# Refining a minibinder against a PNT domain

The target, a PNT domain-containing protein from Neoptera: MAVQLSEPLLAEYGLSTEWCRDALRNEIGDRLPKDPRQWTREDVIQWLKLVTTQHGLPEVPVARFLMNGKALCLMSPHMFLTRVPLGGKLLYKDFQLRLCAALYSIS

The starting design, a 77-residue minibinder: MKKLIKKFFKVLKRQFGDDLFASEEIENDVVNAISKMSDKQFKKFARINLRLLAEGEVGEDGAEEVVDELFDEIFNN

This is the structural model for those sequences.
């Protein structure tokens, strides 16, 4: 089953099935592609603005995230925090939730 | 180890698109961060991410063969 084949990947990214159920339940409609692995560098900029605005956080300088969604998958929680000391954990969490939703592939 | 990580990114760019980073400077920043891993940690990291990206391109059924080929190219070539 698709879920069974994806579980090792979820465990390796520190994601749980509980997180994935929450992501599916709390899915937010926006204009970004559903699968973060398909994000362009412009999509990443839009995502940064979306999340920071949603949480009332300072705007993140885009120069620290001039990469696409595939590259963003390669970043650890530490890399997020060093780039964004205030809000980096939220950004990491939001990206992981969106990635989890894509891996469970409801489409 | 940085040379191996650079090879990993070269393979990723060839396979999944060359627009990963806006500049070599940004890529090098990520390479430096990844270089803190042990060899064993990096191999595991590389396989996980190759699988993740391959599944996004060819789906679950085709991903394992793609991962095996790319992993061998990076680590056994």
């Amino acid at each position: 089953m698709a879920v069974q084949l994806s579980e090792p990947l979820l465990a390796e990214y520190g994601l749980s099935t509980e997180w994935c159920r929450d992501a599916l339940r709390n899915e937010i409609g926006d204009r970004l592609p559903k699968d973060p692995r398909q994000w362009t560098r412009e999509d990443v900029i839009q995502w940064l603005k979306l999340v920071t605005t949603q949480h009332g956080l300072p705007e993140v300088p885009v120069a620290r995230f001039l990469m696409n969604g595939k590259a963003l998958c390669l970043m650890s929680p530490h890399m997020f925090l060093t780039r964004v000391p205030l809000g980096g954990k939220l950004l990491y969490k939001d990206f992981q939730l969106r990635l989890c939703a894509a891996l469970y592939s409801i489409s | 180890m940085k040379k191996l990580i650079k090879k990993f990114f070269k393979v990723l760019k060839r396979q999944f698109g060359d627009d990963l980073f806006a500049s070599e400077e940004i890529e090098n920043d990520v390479v430096n961060a990844i270089s803190k891993m042990s060899d064993k940690q990096f191999k595991k990291f590389a396989r996980i991410n190759l699988r993740l990206l391959a599944e996004g391109e060819v789906g679950e059924d085709g991903a394992e063969e793609v991962v095996d080929e790319l992993f061998d190219e990076i680590f056994n070539n």

The binder's first and third helices meet the target around Lys70 and Leu74. A binder loop follows target residues Leu66 to Asn68, and the second helix faces the target's Met79 and Arg83.

Nothing here is measured: structures and binding effects alike are computed predictions. Each step alters the template, the best design so far. Replaced residues always belong to the binder, and the partners they touch to the target.

## Around the target's Leu74 and Lys70

What happens with Phe9His and Ile34Val, where Phe9 rests on Leu74 and Ile34 grazes Met79? Predicted affinity decreases sharply. No reliable pose emerges, perhaps because polar histidine suits the leucine poorly.

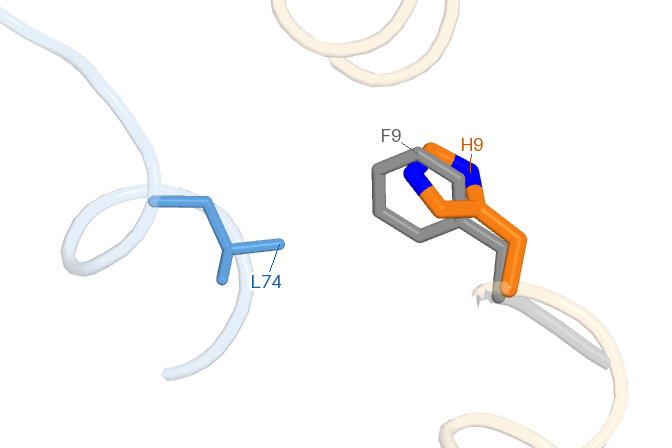
Phe9His overlaid on the earlier pose near Leu74, with the old side chain gray, the new one orange and target residues blue. Dashes in these pictures mark polar contacts in a single prediction; some don't hold up in repeat predictions, and the text doesn't count them.

Do Ile26Glu and Asn49Arg matter, given that Ile26 touches Leu66, while Asn49 touches Leu74 and hydrogen-bonds to Tyr13? Predicted affinity is about the same, so the template stays. Both leucine contacts survive, and Arg49 bonds to Cys73's backbone instead, possibly an even trade.

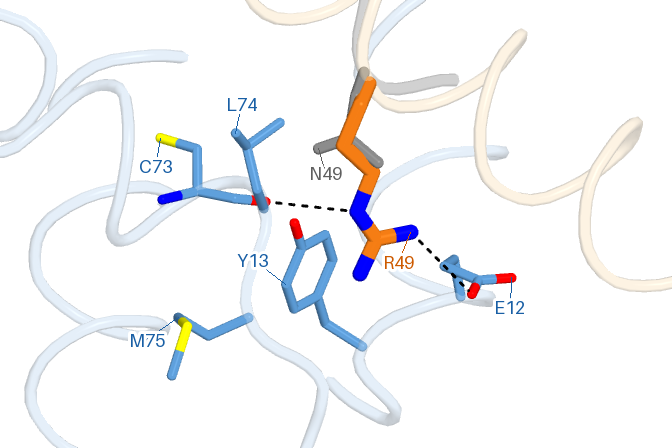
Asn49Arg beside the target's Tyr13, Cys73 and Leu74.

What about Leu20Met with Ile48Lys? Leu20 lies against Lys70 and Ala71 and shares a backbone hydrogen bond with Asn68; Ile48 contacts Glu12 and Tyr13. The predicted effect is positive, and both enter the template. Met20 adds packing against Asn68, while Lys48 only brushes Glu12. Flexible methionine may fit more closely, though either replacement could be responsible.

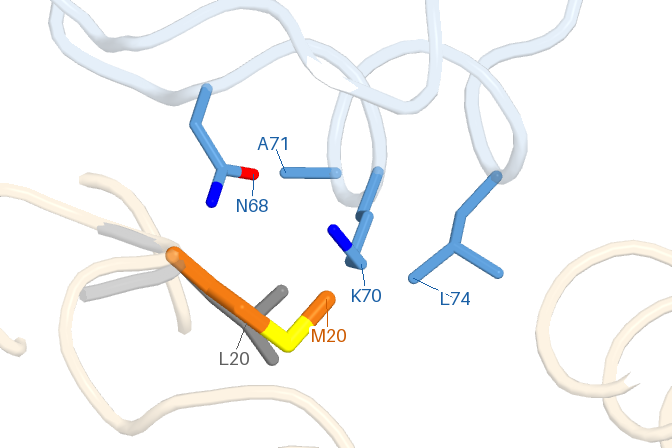
Leu20Met among the target's Asn68, Lys70 and Ala71.

## The binder's loop and third helix

Ala22 touches Arg41 and Leu66, pairing backbones with the latter, and Gly56 makes a backbone hydrogen bond with Gln38. How do Ala22Leu and Gly56Leu fare? The calculation strongly disfavors them. Leu56 reaches Arg37, Gln38 and Lys70, but Leu22 moves to Ala71, and binder positions 20 and 22 lose their backbone pairing. That loop shift probably outweighs the added packing.

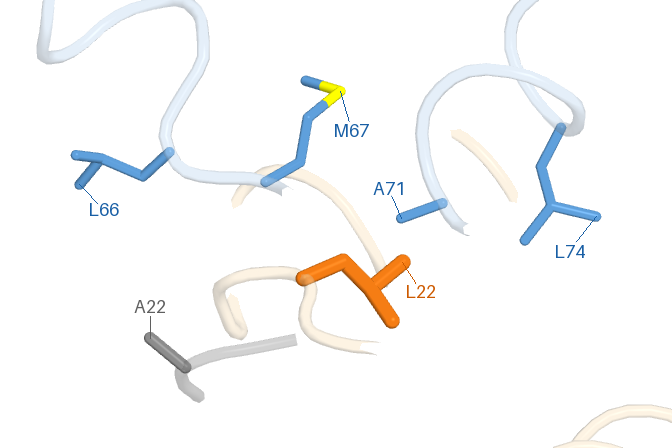
Ala22Leu near the target's Leu66 and Ala71, with the old binder overlaid on the new pose.

What follows from Asp19His and Leu52Gln? Asp19 hydrogen-bonds to Arg41 and Asn68, and Leu52 nestles among Arg37, Cys73, Leu99 and Leu103. Predicted affinity is much lower. The pose is uncertain, but a lost charge and an amide in a largely nonpolar pocket are both plausible costs.

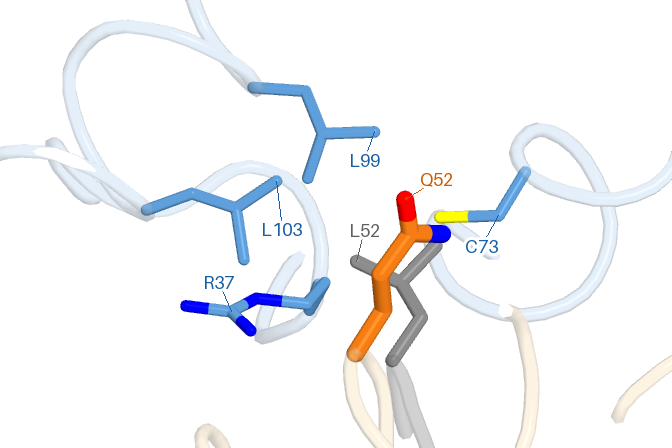
Leu52Gln with the target's Arg37, Cys73, Leu99 and Leu103.

And Met20Phe with Ala22Glu, where Met20 touches Asn68, Lys70 and Ala71, and Ala22 touches Arg41 and Leu66? The predicted effect is roughly neutral, and neither is kept. Packing against Asn68 and Arg41 lapses, but both backbone pairings hold, suggesting that these matter more.

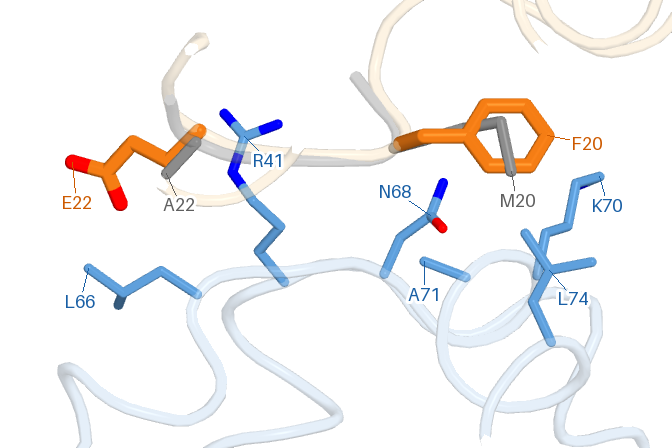
Met20Phe and Ala22Glu along the target's Arg41, Leu66, Asn68 and Lys70.

## The second helix and its neighbors

Ala33 sits against Met79, and Asn49 against Leu74. What do Ala33Asp and Asn49His do? The modelled interaction gets stronger, making this the template. Both contacts persist, Asp33 forms a salt bridge with Arg83, and His49 hydrogen-bonds to Cys73's backbone. Charge pairing is a likely contributor, although this step does not isolate it.

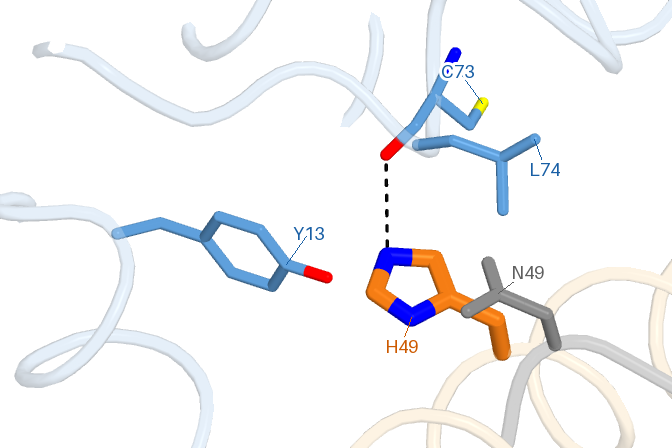
Asn49His near the target's Tyr13, Cys73 and Leu74.

Suppose Ala22Leu is paired with Asp33Ser: what happens when the residues facing Arg41 and Leu66, and Met79 and Arg83, change together? The predicted effect is strongly negative. Leu22 again moves to Ala71, and binder Ser23 takes over its bond to Leu66, suggesting a slipped loop. Ser33 also lacks the salt bridge.

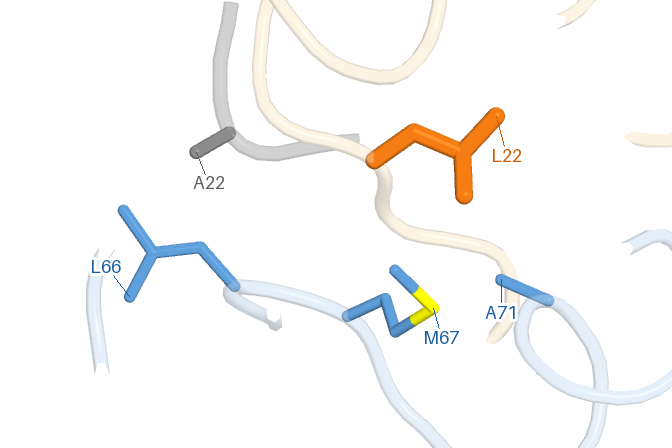
Ala22Leu by the target's Leu66, Met67 and Ala71, with the old binder superimposed on the new pose.

Val30 only skims Met67, Met75, Met79 and Arg83, while Asp33 pairs with Arg83. Where do Val30Ile and Asp33Tyr lead? Predicted affinity decreases. Ile30 meets Leu74 and Met79, and Tyr33 meets Ser76 and Met79. This apparently cannot offset losing the salt bridge and the contacts of binder Phe8 and Phe9 with Leu74.

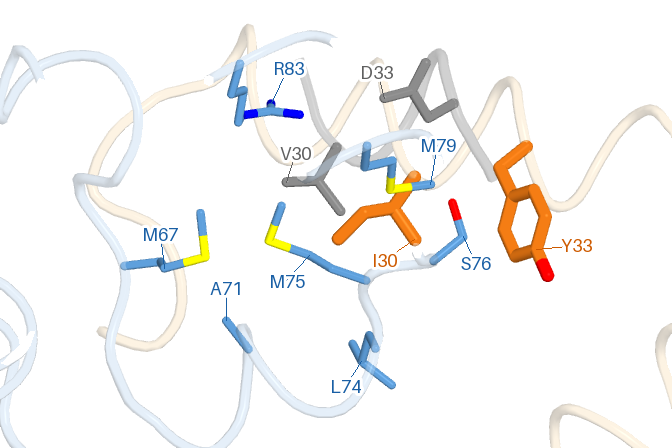
Val30Ile and Asp33Tyr facing the target's Leu74, Ser76, Met79 and Arg83.

How about Phe21Trp and Ala22Asp, with Phe21 covering Met67 and Ala71, and Ala22 beside Arg41 and Leu66? The modelled interaction gets weaker. Trp21 adds Leu74, and Asp22 trades packing against Leu66 for a salt bridge with Arg41. The contacts do not clearly explain the decline.

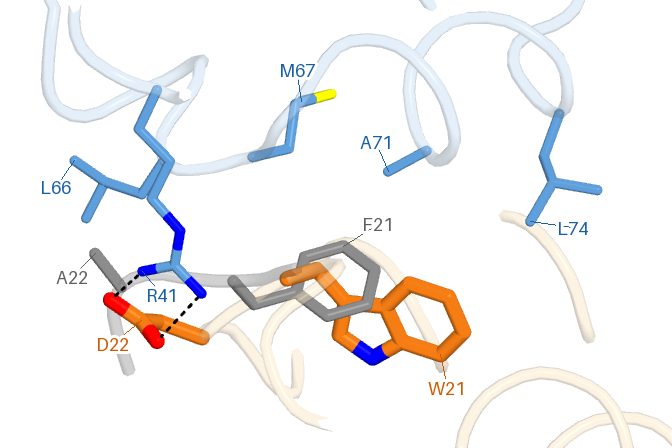
Phe21Trp and Ala22Asp with the target's Arg41, Leu66, Met67 and Leu74.

What if Phe21Asp and Asp33Leu replace the ring on Met67 and Ala71 and the acid paired with Arg83? Predicted affinity is far lower. No dependable pose is found; presumably aspartate suits the nonpolar patch poorly, and leucine cannot form a salt bridge.

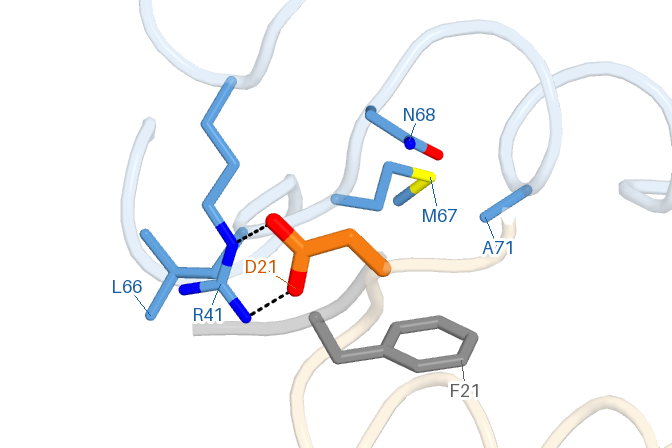
Phe21Asp near the target's Met67, Asn68 and Ala71.

## The target's Asn68 and the arginines

Met20 lies along Asn68, Lys70 and Ala71, and Asp29 now forms salt bridges with Arg64 and Arg83. What comes of Met20Tyr and Asp29Arg? They are heavily disfavored by the calculation. Tyr20 keeps most of methionine's contacts, but Arg29 hardly reaches Ala63 and Arg83. Repulsion between positive charges is a likely cause.

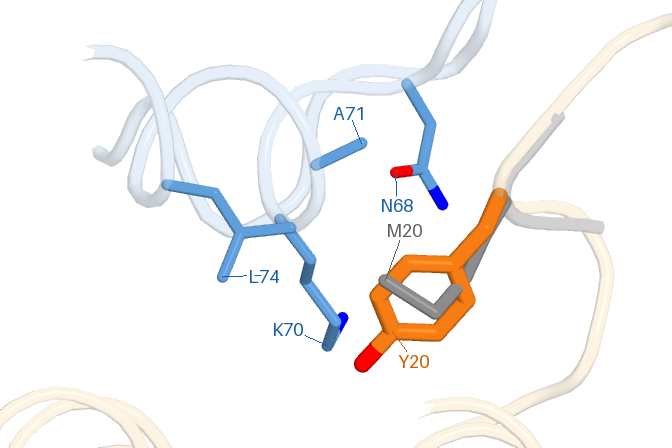
Met20Tyr beside the target's Asn68, Lys70 and Ala71.

How do Asp19Trp and Lys48Arg compare with the template, where Asp19 engages Arg41 and Asn68 and Lys48 has no lasting partner? The modelled interaction gets much weaker. Arg48 stays unengaged, while Trp19 settles on Lys70, Ala71 and Leu74, apparently displacing binder Met20 and giving up the Arg41 salt bridge.

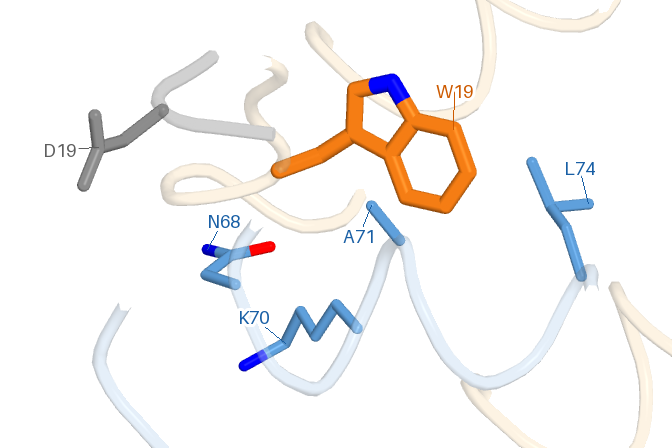
Asp19Trp by the target's Lys70, Ala71 and Leu74, with the old binder laid over the new pose.

What do Met20Glu and Asp29Gln bring, starting from Met20 on Asn68, Lys70 and Ala71, and Asp29 bridging Arg64 and Arg83? The predicted effect is negative. Glu20 turns to Arg41, leaving binder Phe21 to pair with Asn68, and Gln29 touches Met79 and hydrogen-bonds to Arg83. Both the shifted loop and the lost salt bridges may contribute.

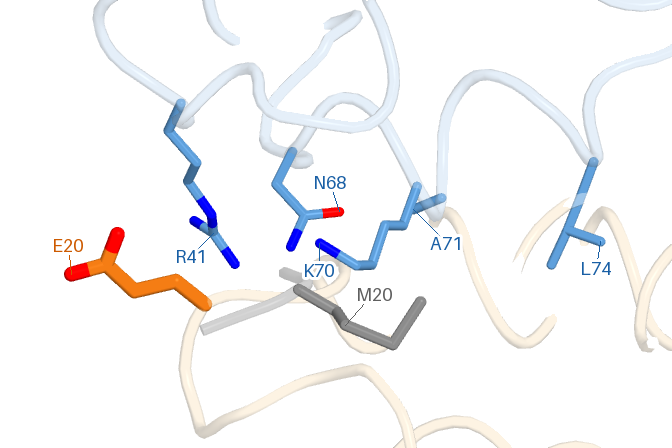
Met20Glu with the target's Arg41, Asn68 and Lys70.

Leu12 lightly touches Leu74, and Asp19 pairs with Arg41. What is the effect of Leu12Tyr and Asp19Leu? Predicted affinity decreases steeply. Tyr12 makes only glancing contact, while Leu19 moves onto Ala71 and Leu74, and binder Met20 leaves Lys70 and Ala71. Like tryptophan, leucine here seems to pull the loop out of place.

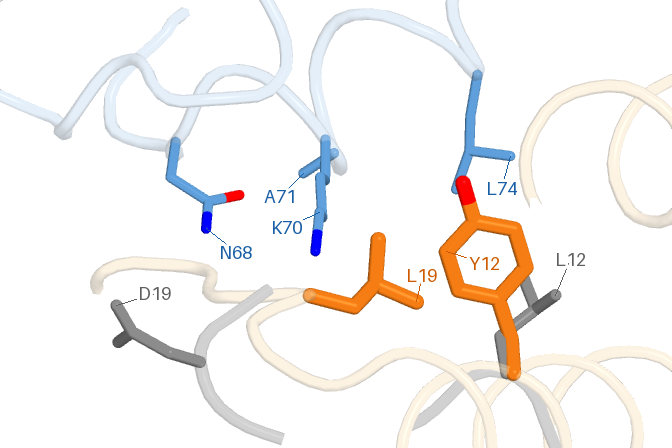
Asp19Leu and Leu12Tyr near the target's Lys70, Ala71 and Leu74, with the old binder overlaid on the new pose.

## From the target's Arg37 to Leu66

What happens with Phe45Trp and Glu55Ser, where Phe45 leans on Leu74 and Glu55 scarcely meets Arg37? Predicted affinity increases, and the template takes both. Trp45 keeps the leucine contact, Ser55 hydrogen-bonds to Arg37, and binder Asp29 gains a backbone hydrogen bond with Arg83. The broader ring, the new bonds or both may help.

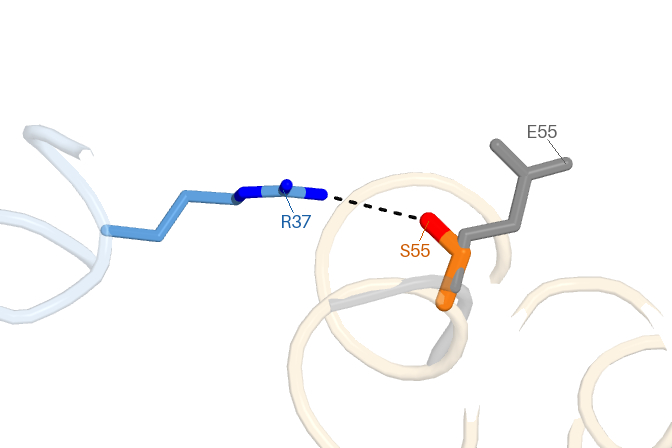
Glu55Ser next to the target's Arg37.

Ala22 and Ile26 both contact Leu66, and Ala22 also touches Arg41. How do Ala22Val and Ile26Met turn out? Predicted affinity is lower. Val22 preserves alanine's contacts, but Met26 switches to Arg64. Binder Asp29 loses its salt bridge to that arginine and binder Asp19 its hydrogen bond to Asn68, which may explain the result.

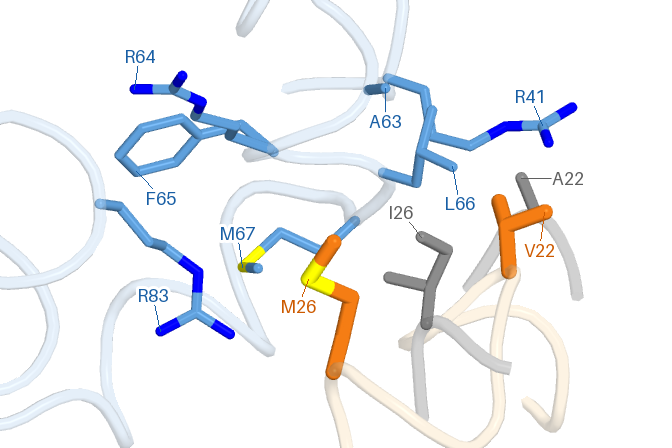
Ile26Met and Ala22Val among the target's Arg41, Arg64 and Leu66.

And Asp29Ser with Leu52Tyr, where Asp29 bridges Arg64 and Arg83 and Leu52 touches Arg37, Cys73, Leu99 and Leu103? The calculation disfavors them by a wide margin. Ser29 offers only a hydrogen bond to Arg83. Tyr52 keeps a backbone bond with Arg37 but rests on Leu103 alone, suggesting that the ring fits the pocket poorly.

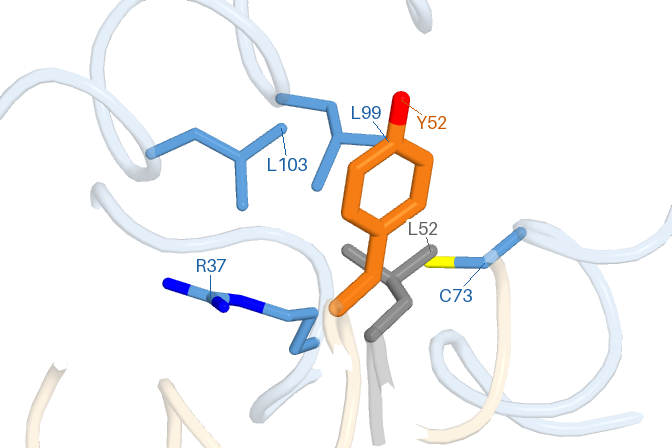
Leu52Tyr with the target's Arg37, Cys73, Leu99 and Leu103.

## The whole interface

The best design carries Leu20Met, Ala33Asp, Phe45Trp, Ile48Lys, Asn49His and Glu55Ser, and its predicted affinity is far higher than the starting design's.

Its sequence: MKKLIKKFFKVLKRQFGDDMFASEEIENDVVNDISKMSDKQFKKWARKHLRLLASGEVGEDGAEEVVDELFDEIFNN

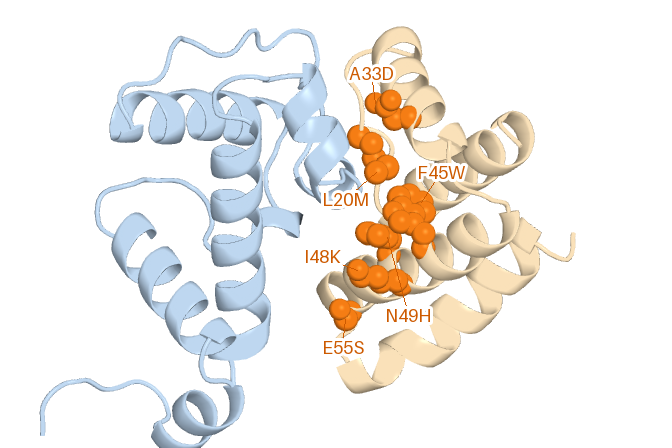
The final complex, with the target pale blue, the binder pale orange and side chains that differ from the start as orange spheres.

Because replacements come in pairs, preferences at single positions are inferences. The predictions favor a binder loop whose backbone pairs with the target's Asn68 and Leu66. That loop has aspartate at 19 near Arg41, methionine or a similar nonpolar residue at 20, phenylalanine at 21 over Met67 and Ala71, and alanine at 22, although glutamate appears tolerated there.

On the binder's helices, they favor aspartates at 29 and 33 facing the Arg64 and Arg83 patch, and leucine at 52 in the pocket by Leu99 and Leu103. Rings at 9, 45 and 49 gather around Leu74, and serine at 55 hydrogen-bonds to Arg37.

The predictions argue against removing those aspartates, placing leucine at 22, or putting polar side chains at 9, 21 or 52. Extra packing is not expected to pay when it displaces the loop or costs a salt bridge.